Our target is a 4Fe-4S ferredoxin-type domain-containing protein from a Dehalococcoidia bacterium.

Target sequence: MSKDSVKSRHFQVNVIAERCKGCSFCIEFCPQHIIRESSEINSKGYHIVVVDDNDKCNGCDICSMICPDFAISVVSIEEKTKEGVEIGHV

Starting nanobody, numbered sequentially along the chain: QVQLVETGGGLVQAGGSLRLSCVASGGTIDINSMGWFRQAPGKERDFVAGIEWRNGRAYYQDSVKGRFTISRDNAKNTVYLQMNSLKPEDTAVYYCKALARDYDYGYEPEAVWGRGTLVTVSS

Co-folded model of the target and the binder:
Amino acid sequence: MSKDSVKSRHFQVNVIAERCKGCSFCIEFCPQHIIRESSEINSKGYHIVVVDDNDKCNGCDICSMICPDFAISVVSIEEKTKEGVEIGHV
Amino acid sequence: QVQLVETGGGLVQAGGSLRLSCVASGGTIDINSMGWFRQAPGKERDFVAGIEWRNGRAYYQDSVKGRFTISRDNAKNTVYLQMNSLKPEDTAVYYCKALARDYDYGYEPEAVWGRGTLVTVSS
């Protein structure tokens, strides 16, 4: 059984649209360049950011650091290996 | 628990300089990044500068580029903000922020804020 047990690098970038004020700092400083301004406007009239190609996120959290409004965050979406089909759901 | 303590605030004349320091302490910590925000009276808290911990890459709001320099000392878990050519509009409470992992509570970085240090720039 060939199993490459690597540390998990799967991250989810979450945008809370109603908190975003469209300052674009996260876009400028994302080292993977996966965040962009969208045409979507939240209920407060701000153009919000969206994430393209979330699989490229490296988990650096610069976007979370730079956002003054807590509108963007990064979470790890699983514990470990991608090649383990199940991680023990009990 | 990670705690942040800022020092170095005070009163300075316009054109002067100040250096802020912020020490991260507590637990087994793995700092991802640290940075500085400021909040002037009646204003929202605004980003000033940040630094990636492992590689030292710094990033700045445009209004402070060329005047402020962020740096860090990995061994002391300390971030600095050297503020030169200060203007009255730089008057604010300056807050240190860290994104740090505490492996006792999970694998995701948490945002931690300091108590703030007041910087007053007089004409």

Every structure and binding outcome here is computed, and none has been measured.

## Variant 1: G35D/E108M

Predicted binding strength for G35D/E108M seems lower than for the reference, our best design so far, which is the starting nanobody. The edits add an acid in CDR1 and remove one from CDR3. Neither binder has a reliable pose, so contacts cannot explain the difference.

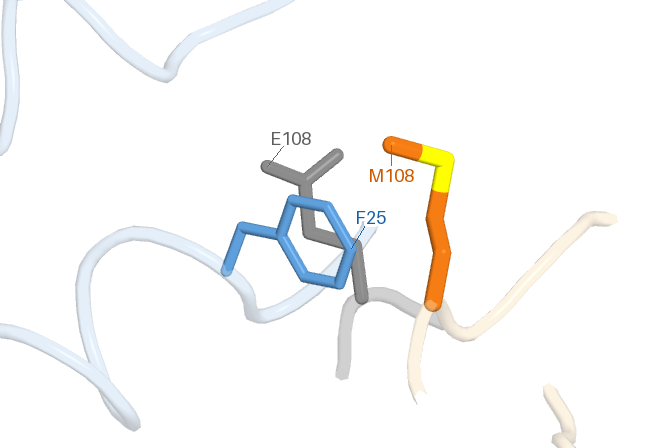
E108M near target F25, with the old binder laid onto the new pose; in close-ups the old side chain is gray, the new one orange and target residues blue. Each close-up shows one of several predicted models, with close polar atoms joined by dashes; the discussion ignores those that don't recur across predictions.

## Variant 2: N32Y/E52Y/Y59F

If N32Y/E52Y/Y59F is engineered into the binder, the target is predicted to find it a looser partner. We gain aromatic rings in CDR1 and CDR2 and lose a hydroxyl at 59. Placement remains uncertain, and we cannot separate the edits.

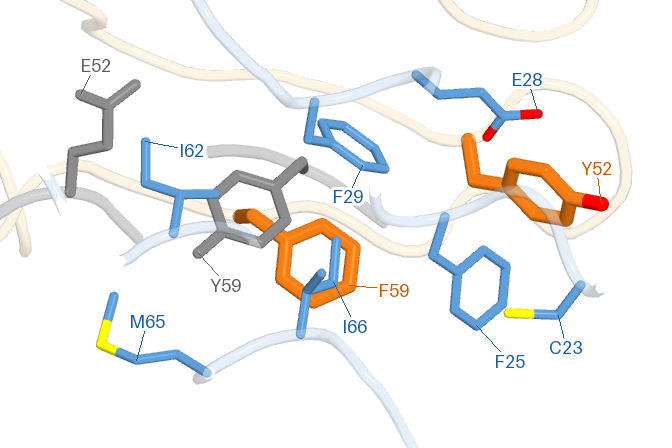
Y59F and E52Y with target F25, E28, F29, I62, M65 and I66.

## Variant 3: E108M

Carrying E108M alone, the binder forms a weaker modelled interaction than the reference does. So this CDR3 swap from acid to hydrophobe is unfavorable even without G35D, though we have no dependable pose to say why.

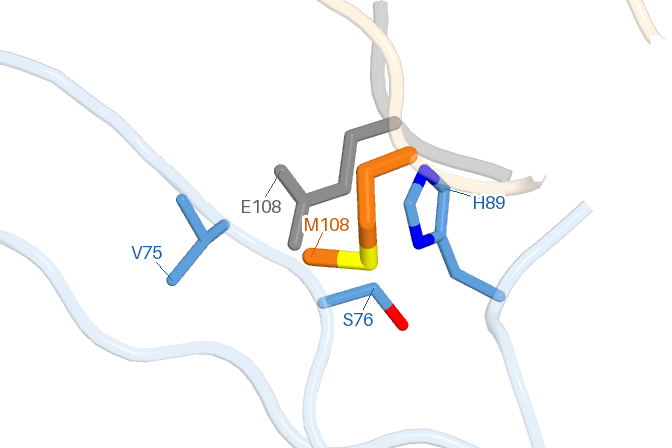
E108M with target V75, S76 and H89.

## Variant 4: G35N

Given G35N, the variant is expected to fall short of the reference in binding. Both replacements of this CDR1 glycine appear in poorer variants. Perhaps there is little room here, but the poses are too uncertain to tell.

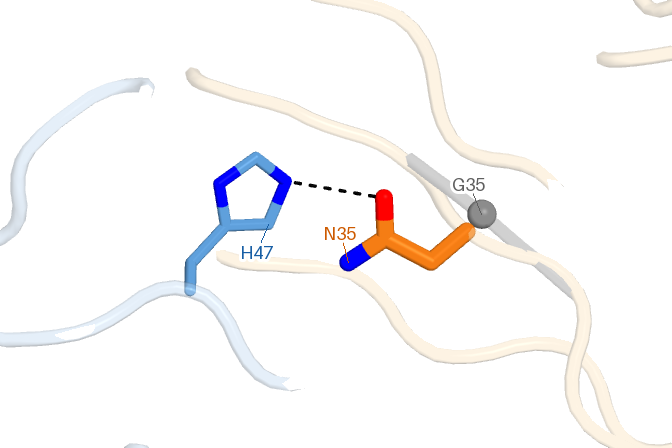
G35N near target H47, with the old binder laid onto the new pose.

## Variant 5: K97R

From what the model says, K97R likely diminishes binding. Arginine keeps the positive charge at the base of CDR3 but spreads it over a broader group. Again, there are no trustworthy contacts to compare.

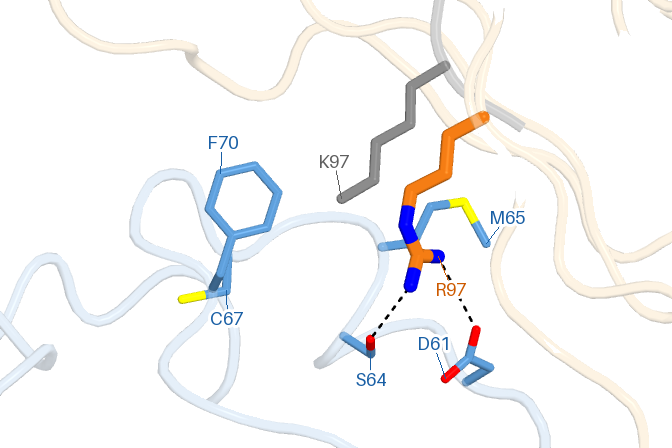
K97R with target D61, S64, M65, C67 and F70.

## Variant 6: Y105D/E108D

For the binder carrying Y105D/E108D, predicted association is favored over the reference, and we keep both CDR3 edits. A credible pose now emerges. Yet D105 makes no consistent contact with the target, and D108 only grazes target V75. The gain may be indirect, perhaps through loop shape, and we cannot credit either edit alone.

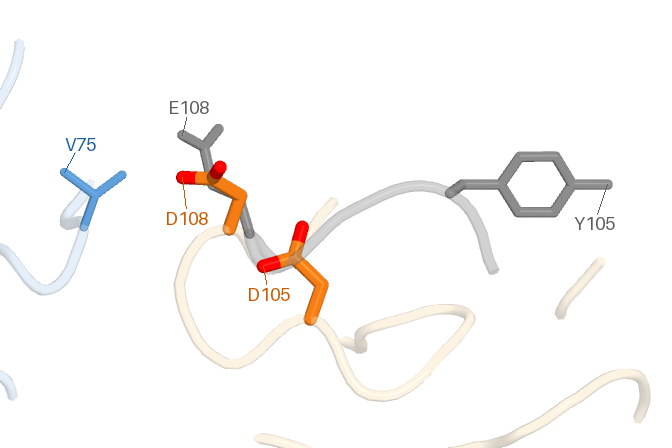
E108D and Y105D with target V75, the old binder laid onto the new pose.

## Variant 7: S33H

Computed binding strength for S33H seems higher than for the reference, so the edit stays. In CDR1, serine only brushed target M65. Histidine hydrogen-bonds to the backbone of target C60 and rests against D61, I62 and M65. Its ring offers both a polar group and a flat surface, which plausibly suits this mixed patch. Elsewhere, binder Y59 gains contact with target I66, while binder F37 loses contact with C67.

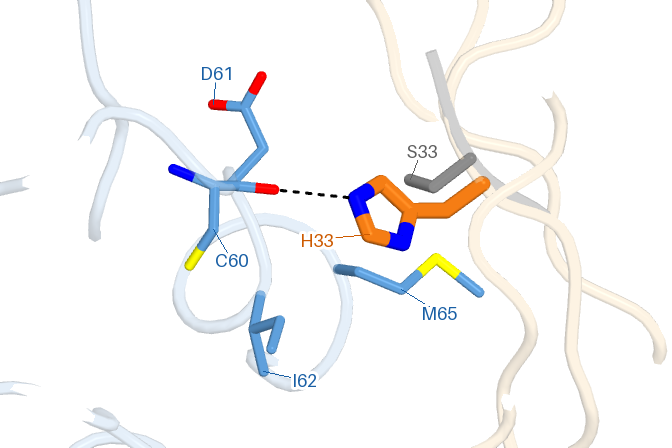
S33H with target C60, D61, I62 and M65.

## Variant 8: Y59K/Y107D

With Y59K/Y107D engineered in, the target is predicted to find the binder a far looser partner. In the reference, CDR2's Y59 lies against target I62, M65 and I66, while CDR3's Y107 just reaches target H89. With both rings replaced by charges, the pose becomes unreliable. Lysine on that hydrophobic patch is a reasonable suspect, but Y107D may contribute too.

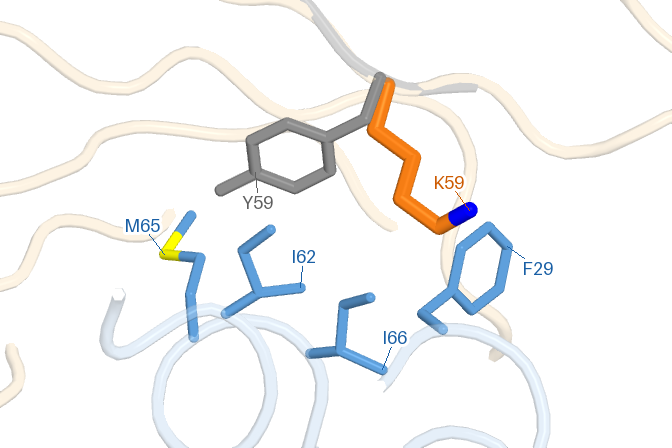
Y59K with target F29, I62, M65 and I66, the variant laid onto the earlier design's pose.

## Variant 9: K97S/Y107H

Carrying K97S/Y107H, the binder forms a much weaker predicted interaction than the reference does. Look at what binder K97 was doing: hydrogen-bonding to the backbone of target S64, M65 and C67 while leaning on M65. Serine is probably too short for that job, and the variant has no dependable pose. Still, Y107, with its light touch on target H89, changes at the same time.

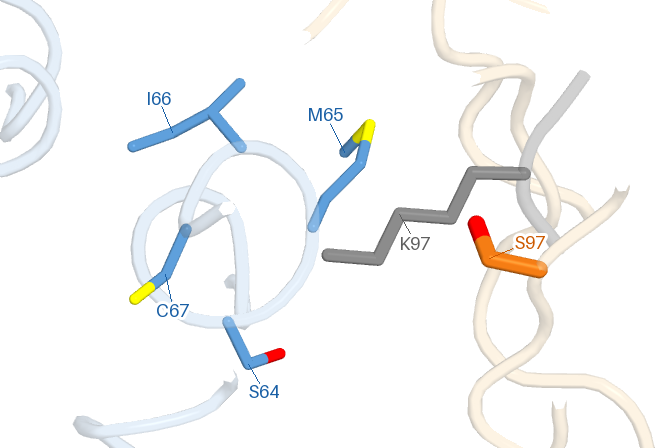
K97S with target S64, M65, I66 and C67.

## Variant 10: N32R/D104E/E110Y

Given N32R/D104E/E110Y, the variant is expected to surpass the reference in binding, and we carry all three edits forward. In CDR1, N32's hydrogen bond to target D61 becomes a salt bridge from R32. In CDR3, position 104 has no stable contact before or after, and 110 goes from none to skimming target F70.

Meanwhile, the unedited binder R101 gains a salt bridge with D61 and a hydrogen bond to the backbone of target V74. Positive charge around D61 is an attractive explanation, although no edit is isolated.

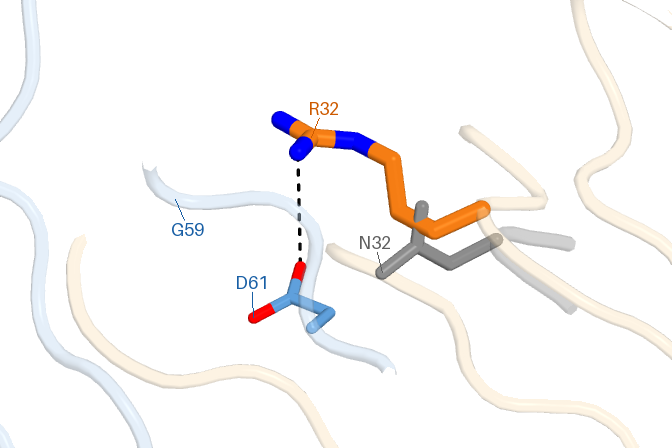
N32R with target G59 and D61.

## Variant 11: D108E

According to the model, D108E likely enhances binding, so the reference regains its original glutamate. Either acid only grazes target V74 and V75. The changes lie elsewhere: binder Y107 gains a backbone-to-backbone hydrogen bond with target S76, while binder F47 loses contact with F29. The longer side chain may help CDR3 settle along the target strand. It also hints that Y105D was the useful half of the earlier pair, though the background has changed.

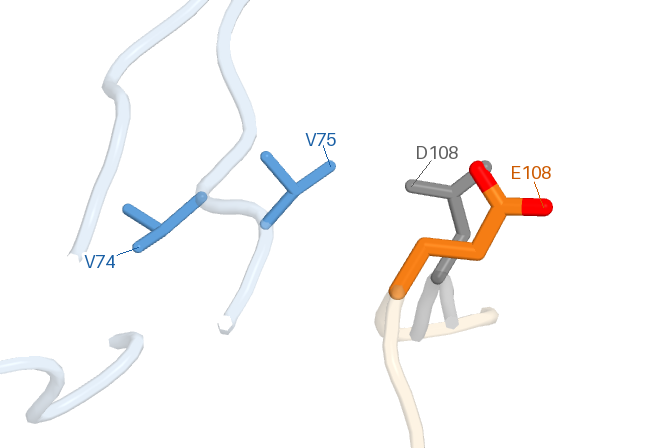
D108E with target V74 and V75.

## Variant 12: Y103S

For the binder carrying Y103S, modelled association is favored over the reference, and we keep the serine. Neither residue at this CDR3 position touches the target consistently, so contacts do not explain the gain.

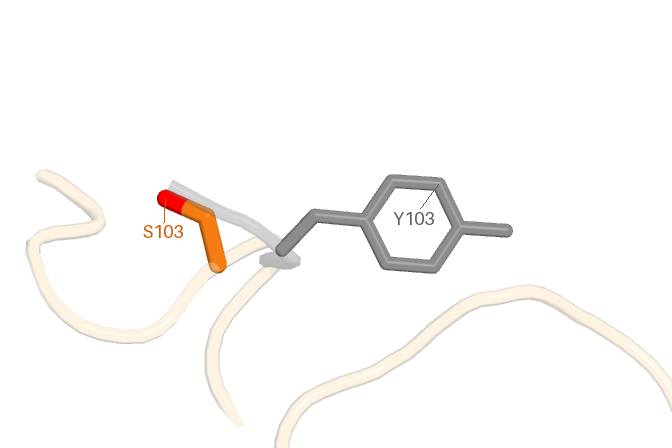
Y103S, with no target residue close enough to be drawn.

## Variant 13: H33N

Predicted binding strength for H33N seems lower than for the reference. Asparagine preserves the hydrogen bond to the target's C60 backbone and the contact with M65, but no longer rests against D61 and I62. Binder E52 picks up contact with I62, apparently without compensating. Taken with serine, this suggests that histidine's ring surface matters beyond its hydrogen bond.

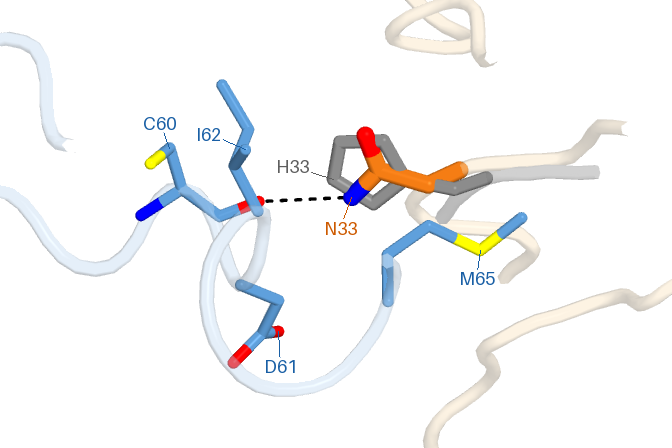
H33N with target C60, D61, I62 and M65.

## Variant 14: R32Y/R101K/G106N

If R32Y/R101K/G106N is engineered in, the target is expected to find the binder a much looser partner. R32 had a salt bridge with target D61 and a hydrogen bond to the G59 backbone; tyrosine merely brushes D61. Lysine at 101 keeps the charge but loses arginine's bonds to D61 and V74. N106 loses glycine's light touch on target S76.

Binder D105 also lets go of target R9, and binder D46 of F25. Losing the salt bridges to D61 probably matters, but we cannot divide the blame.

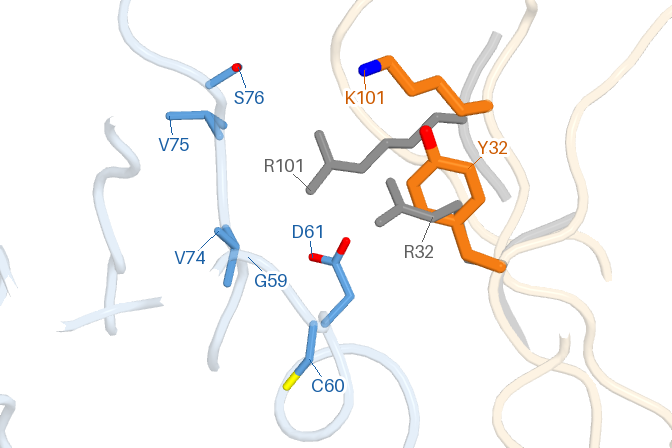
R101K and R32Y with target G59, C60, D61, V74, V75 and S76.

## Variant 15: R101M

Carrying R101M, the binder forms a far weaker computed interaction than the reference does. Here position 101 is isolated. Methionine is long but uncharged, and it loses both the salt bridge to target D61 and the hydrogen bond to the V74 backbone. Binder D105 again releases target R9, and Y107 leaves V75, where E108 now packs. Since lysine also loses these bonds, arginine's broad guanidinium group may be what links the two target sites and steadies CDR3.

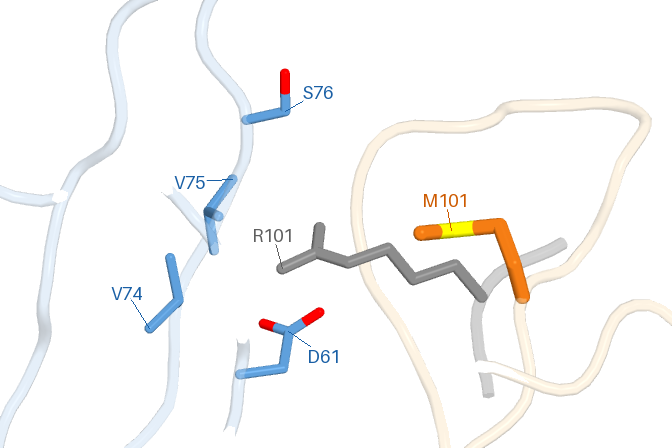
R101M with target D61, V74, V75 and S76.

## Variant 16: K97N

Given K97N, the variant is expected to fall far short of the reference in binding. This single edit removes the lysine that bonds to the backbone of target S64, M65 and C67, and no reliable pose remains. Lysine probably places a compact positive charge among the carbonyls at the end of this helix. Asparagine and serine lack its reach and charge, while arginine, tried before there was a dependable pose, may be the wrong shape.

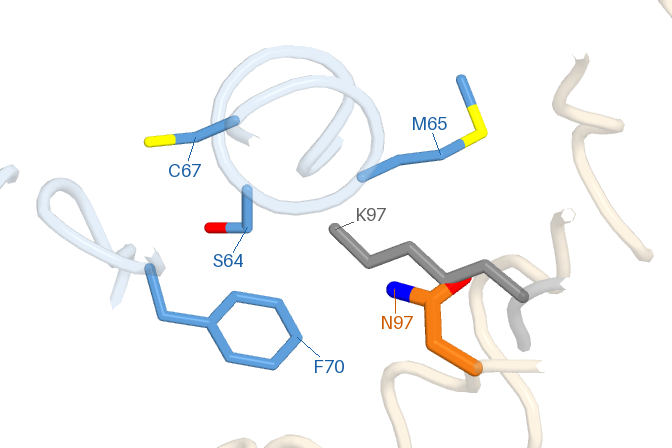
K97N with target S64, M65, C67 and F70.

## What the predictions favor

The best design is variant 12, which carries N32R/S33H/Y103S/D104E/Y105D/E110Y. It has a confidently modelled interface and is predicted to bind far better than the starting nanobody.

Final sequence: QVQLVETGGGLVQAGGSLRLSCVASGGTIDIRHMGWFRQAPGKERDFVAGIEWRNGRAYYQDSVKGRFTISRDNAKNTVYLQMNSLKPEDTAVYYCKALARDSEDGYEPYAVWGRGTLVTVSS

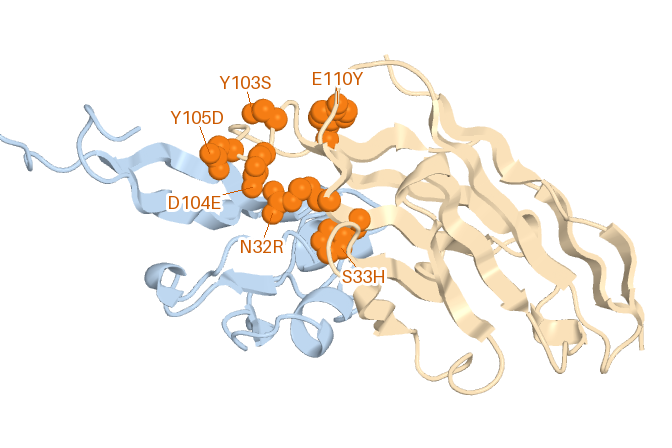
The whole final complex, with the target pale blue, the binder pale orange and side chains that differ from the start as orange spheres.

So what does this target want? The predictions favor lysine at binder 97, reaching the backbone of target S64, M65 and C67, and arginine at 101, linking target D61 and V74. They favor histidine at 33, bonding to C60 while covering its neighbors. Arginine at 32 adds a salt bridge to D61, though it is never tested alone.

Around that polar center, the modelled interface relies on hydrophobic side chains. Binder Y59, L99 and the framework's F37 and F47 together cover target F25, F29, I62, M65, I66 and P68. Along the target strand from S73 to I77, binder Y107 and P109 supply packing, and Y107 a backbone hydrogen bond. At the edges, binder D105 meets target R9, D46 rests on F25, and E44 pairs with K21. Most of these positions are never varied individually, and the possible repulsion between binder D62 and target E28 remains untested.

The predictions also prefer glutamate at 108 and serine at 103, though direct contacts explain neither. They argue against replacing K97 or R101, even with another positive residue, against shrinking H33 and, less certainly, against putting charges in place of Y59 and Y107.